Student: The target is Toxin RelG, with this sequence: MRPYRARYTAEAAAIIRKLHPTVKAVVRSGIDELLKAPLAGHELQFELSGFRSFRVARYRIIYRINDDESCIEIHYVGPRRDVYESFRDLLSQ
The starting binder is: MSKKERKELEEKFLRNLDRLKEVSGGDKKLIEYQIKRFKKAKTAEQLERVIIFLAILIYLAKNDNV

The predicted pose of the binder on its target:
Amino acid sequence: MRPYRARYTAEAAAIIRKLHPTVKAVVRSGIDELLKAPLAGHELQFELSGFRSFRVARYRIIYRINDDESCIEIHYVGPRRDVYESFRDLLSQ
Amino acid sequence: MSKKERKELEEKFLRNLDRLKEVSGGDKKLIEYQIKRFKKAKTAEQLERVIIFLAILIYLAKNDNV
């Protein structure tokens, strides 16, 4: 059977595009791992019920599984400690 | 979308915006940007994405272990 595909929100795609090449490679490897094992991330609760968080190095991938389309929707990628600094870089566009 | 739907989404947005202000130390650029995104959004789906994005930022700011 064909595994899941990754789809990105505009926000997640913009964040990933601006990552340093070394970080981008680490994030890509984490996404590849999720495509093989979509349930690997921890389930989130409350307003984020249905979303999951997956750790890759110092980064978090926030995503949701869409079984109907056989895809993983990537909503955010970023370091926890520097979340606002990373997002401020996106805002400068 | 209906006027009622818009109002419900606005209330959710404002609650999340207040929470974001608390965890971000009132970062003006971040707050103003999210307000602009909400004001530009025209569909319920676009508004919901703004609301969820705020929830993600709040979650990441509060969770040290994951």

Tutor: Every structure and outcome here is a computed prediction, with no experiment to confirm it.

Student: Quick check on F53N+A55K in the binder: gain, loss, or wash?

Tutor: A predicted loss, so the start remains the parent sequence. F53 rests against target E11, Y76 and F87, whereas the smaller, polar N53 only grazes E11 and H75. K55 keeps alanine's neighbors, target E47 and L48. Lost aromatic packing may matter, but the two mutations aren't separated.

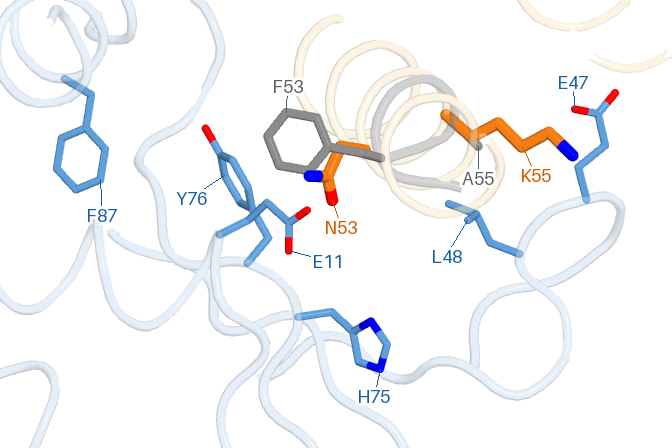
F53N+A55K near target E11, E47 and Y76, with old side chains gray, new ones orange and target residues blue. In every panel, a dashed line is a polar contact in that particular model; the description keeps to bonds found in a majority of the models.

Student: What would you anticipate from L30A+R37E+N63R+V66P?

Tutor: A decline in predicted binding. E37 loses the salt bridge to target E11, R63 puts positive charge beside target R55, and P66 loses a backbone hydrogen bond to target R60. A30 still touches target Y84 and F87. The parent sequence stays.

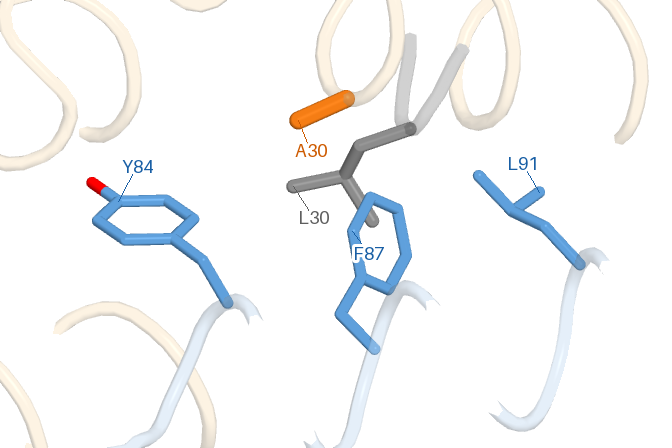
L30A beside target Y84, F87 and L91.

Student: Does D27N+F53E+I56A+Y59D affect binding?

Tutor: It seems to: predicted binding weakens sharply, and no reliable pose emerges. In the parent sequence, D27 pairs with target R88, while F53, I56 and Y59 cover a surface including target L48, I62 and Y76. Shrinking or charging those three plausibly spoils a hydrophobic fit.

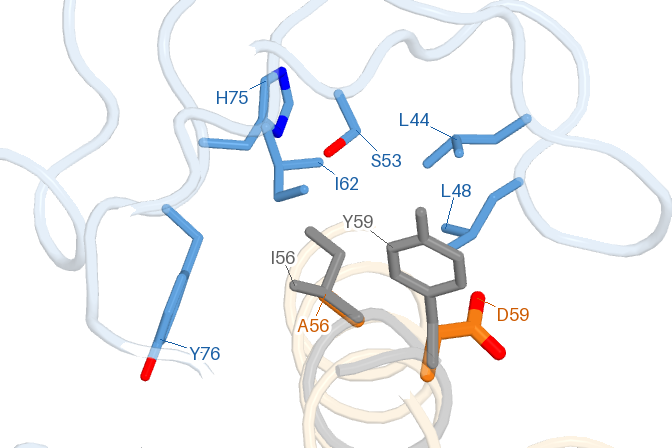
Y59D+I56A, overlaid on the earlier pose, near target L44, L48, I62 and Y76.

Student: True or false: Y33V+I52D binds about as well as the parent sequence?

Tutor: False; it is predicted to bind worse. The shorter V33 keeps target L91 but loses F87. D52 still meets target F51, though a carboxylate probably suits that ring less than isoleucine does.

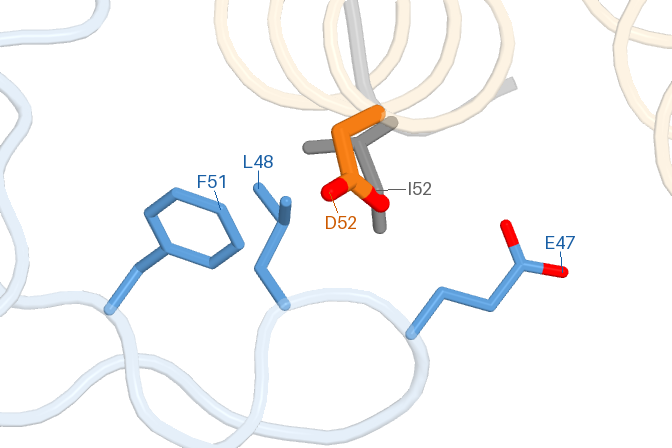
I52D beside target E47, L48 and F51.

Student: Tell me plainly whether F53E+I56P helps or harms.

Tutor: It harms predicted binding greatly, leaving the binder's placement uncertain. F53 and I56 both lie against target Y76 in the parent sequence. Glutamate brings charge there, and proline may disrupt the binder's third helix.

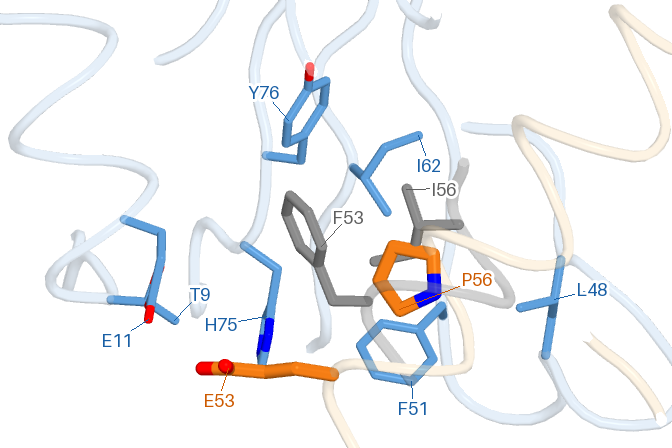
F53E+I56P near target E11, L48, I62 and Y76.

Student: Is D27M+L57M+A61F+N65K a gain, loss, or wash?

Tutor: A predicted gain, and it becomes the parent sequence. M27 trades a salt bridge with target R88 for packing against Y84. M57 moves from target Y76 to F87, and F61 reaches target V83 and F87 where alanine touched Y84. Fuller hydrophobic coverage may outweigh K65 sitting near the like charge of target R55.

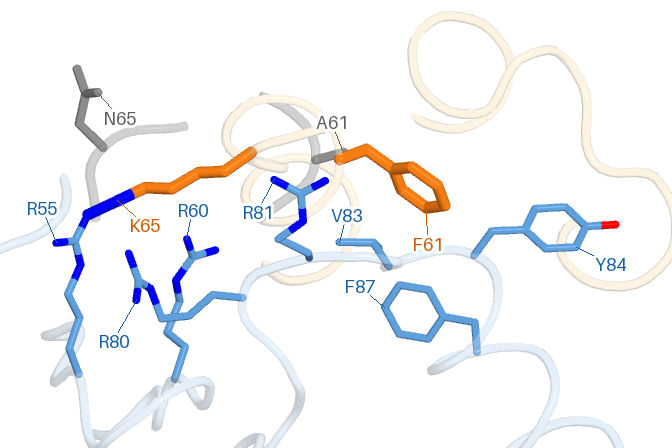
N65K+A61F near target R55, V83 and F87, with the old binder overlaid on the new pose.

Student: What should I expect from K12E+R49E?

Tutor: A steep predicted decline, with no dependable pose. Neither K12 nor R49 has a steady target partner, so the contacts don't explain it.

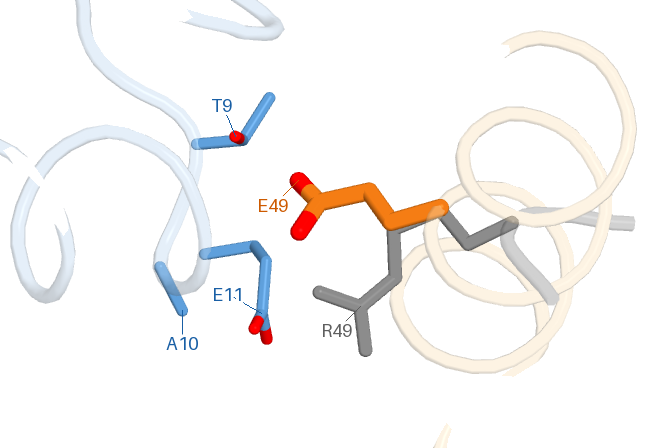
R49E near target T9, A10 and E11.

Student: Tell me whether E10R+F53N changes binding.

Tutor: It appears to: modelled binding is much weaker. Binder position 10 has no lasting target contact either way. N53 hydrogen-bonds to target E11 but gives up phenylalanine's packing against Y76, and binder L60 and F61 lose target F87. That thinner packing may be the cost.

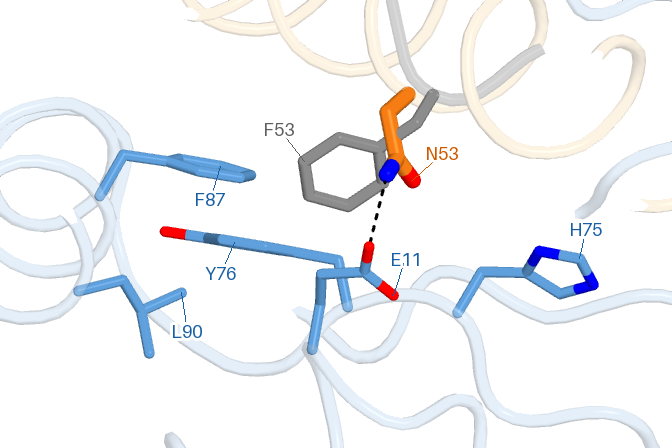
F53N near target E11, H75, Y76 and F87.

Student: Claim: R49E+A55K and the parent sequence bind about equally. True?

Tutor: False; the variant is predicted to bind better and is carried forward. K55 keeps alanine's contact with target L48 and adds a salt bridge to E47. E49 meets target T9, where arginine had no steady partner. The new charge pair may help, although each mutation also appears in an earlier losing step.

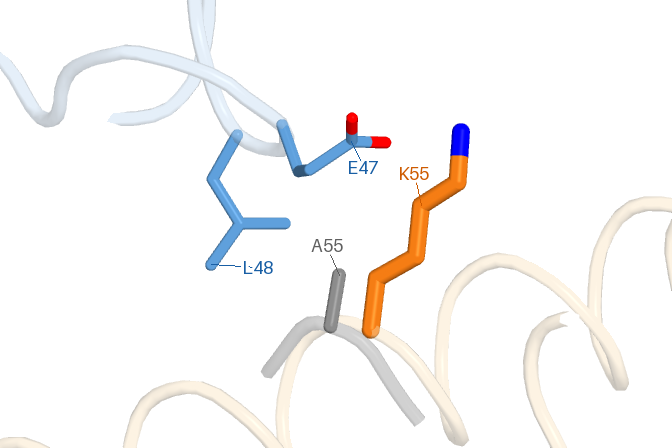
A55K beside target E47 and L48.

Student: Does L30F+R37Q+E49Q+L60K help or harm?

Tutor: It harms substantially, by prediction. Q37 loses the salt bridge to target E11. K60 brings charge against target Y76 and loses leucine's contacts with target R60 and F87. Q49 still touches target T9, and F30 adds target F87 and L90, apparently without compensating.

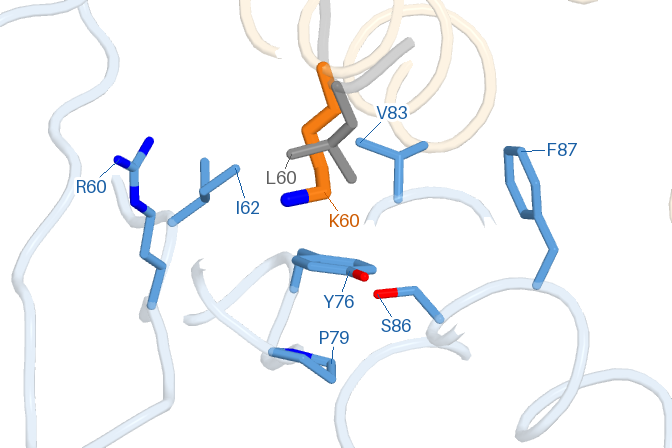
L60K among target R60, Y76, V83 and F87.

Student: Quick check on E49R+K55F+M57K+F61K: gain, loss, or wash?

Tutor: A large predicted loss, without a trustworthy pose. F55 cannot form lysine's salt bridge to target E47, and lysines replace two hydrophobic residues that cover target F87. Either could contribute.

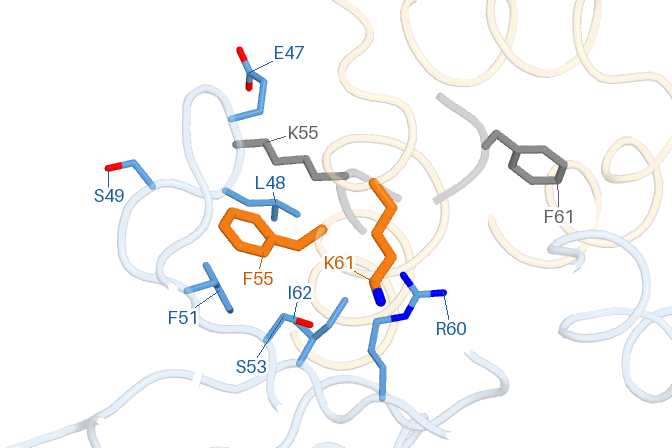
K55F+F61K, overlaid on the earlier pose, with target E47, L48, F51 and R60.

Student: What outcome would you anticipate for R19H+K29L+E49S+F53W?

Tutor: A large decline in computed binding. H19 loses the salt bridge to target E47, and S49 leaves target T9. L29 retains target L91, while W53 keeps target E11, Y76 and F87 but loses I15. The missing salt bridge is one plausible cause.

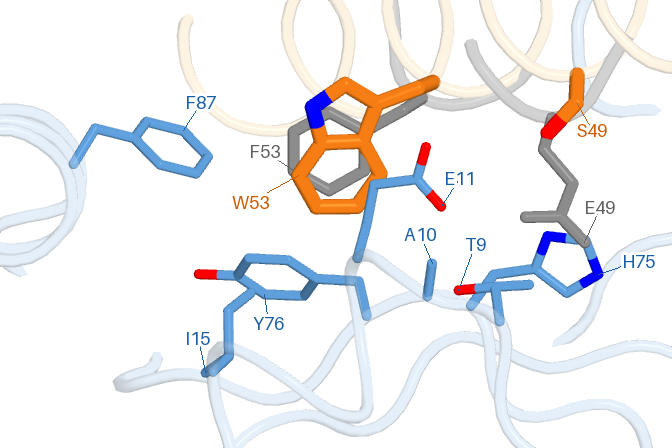
F53W+E49S near target T9, E11, I15 and Y76.

Student: Does E48K+F53N make a difference?

Tutor: It seems to: predicted binding falls a long way. The pose shifts, and N53 only brushes target E11, H75 and Y76, where phenylalanine sat against E11, I15, Y76 and F87. Binder position 48 has no steady contact before or after, so its role is unclear.

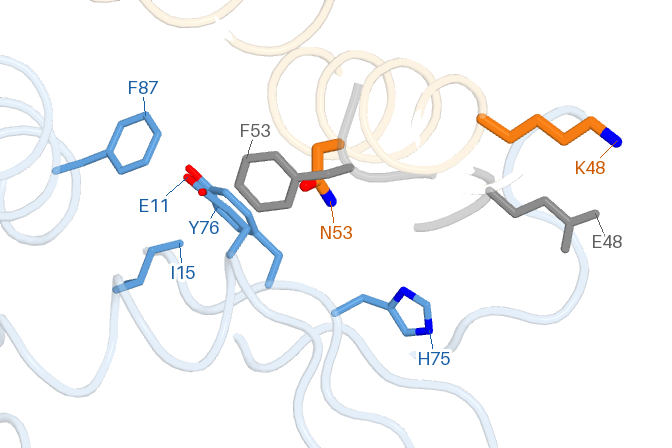
F53N+E48K with target E11, I15, Y76 and F87.

Student: True or false: K29A+I56P matches the parent sequence?

Tutor: False; it is expected to bind far worse and cannot be placed reliably. In the parent sequence, K29 touches target L91, and I56 nestles among target L48, I62, H75 and Y76. Proline lacks the amide hydrogen a helix uses, so it may distort this central contact.

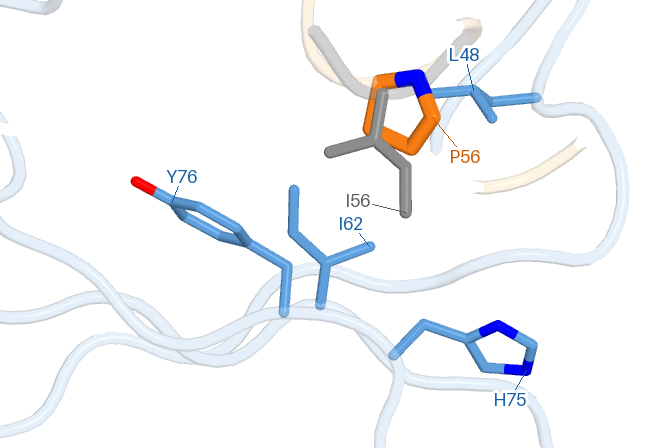
I56P, overlaid on the earlier pose, among target L48, I62, H75 and Y76.

Student: Plainly, does K12E+F53N help or harm?

Tutor: It helps predicted binding, giving a new parent sequence. The pose shifts. N53 loses target I15 and F87 but keeps E11 and Y76 and hydrogen-bonds to the backbone of H75. Binder L30 gains target Y84, while binder K55 loses its salt bridge. Asparagine may suit this particular pose, given its losses elsewhere. Binder position 12 has no steady contact either way, so why this pairing works is unexplained.

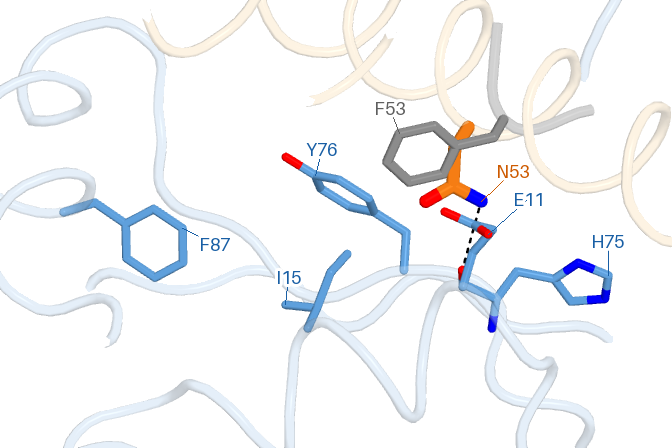
F53N beside target E11, H75 and Y76.

Student: And R19I+Y59F: gain, loss, or wash?

Tutor: A large predicted loss, so neither mutation is kept. I19 loses the salt bridge to target E47, although binder K55 regains its own. F59 still touches target L44 and L48 but, lacking the hydroxyl, loses the hydrogen bond to the backbone of target Q45. Either polar contact could matter.

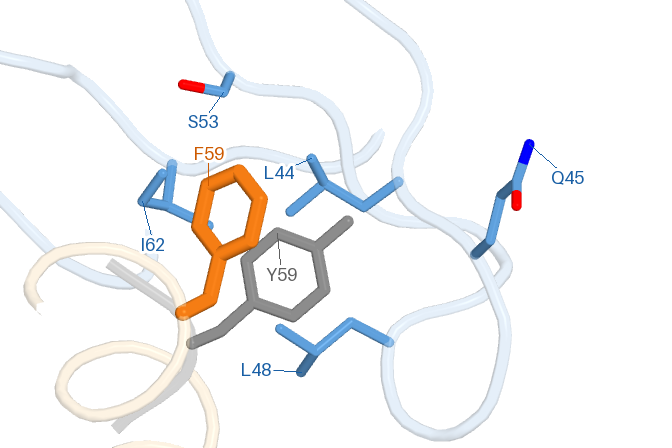
Y59F near target L44, Q45 and L48.

Student: Which design comes out best overall?

Tutor: The one carrying K12E+D27M+R49E+F53N+A55K+L57M+A61F+N65K. It is predicted to bind far better than the start, with a confidently modelled interface.
Its sequence is: MSKKERKELEEEFLRNLDRLKEVSGGMKKLIEYQIKRFKKAKTAEQLEEVIINLKIMIYLFKNDKV

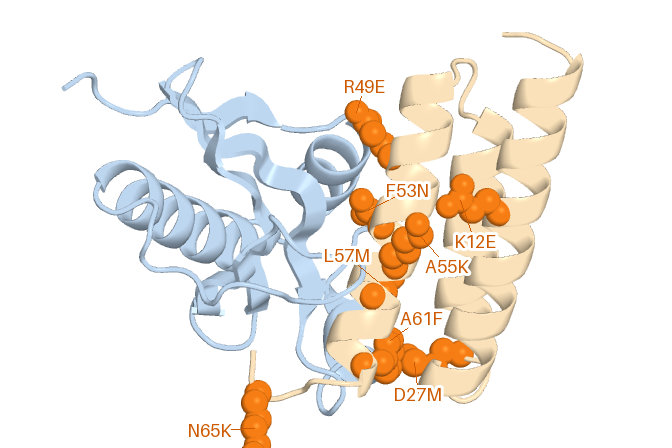
The final complex, with the target pale blue, the binder pale orange and side chains that differ from the start as orange spheres.

Student: What does this target want from a binder?

Tutor: The predictions favor an intact third helix with a hydrophobic face: binder I52 against target F51, I56 against target L48, I62 and Y76, and M57 and L60 against target Y76. Binder Y59 offers a ring to target L44 and L48 and a hydrogen bond to Q45. Hydrophobic binder residues M27, L30 and F61 cover target Y84.

Around that core, they favor binder R19 and R37 paired with target E47 and E11 respectively, and a tail whose backbone hydrogen-bonds to target R60. Binder E49, N53 and K55 are favored only in certain combinations.

They disfavor proline at binder position 56, charges at 52, 57, 59, 60 or 61, glutamate at 53, and replacing either of those arginines. Since every step changes several residues, each of these preferences is an inference.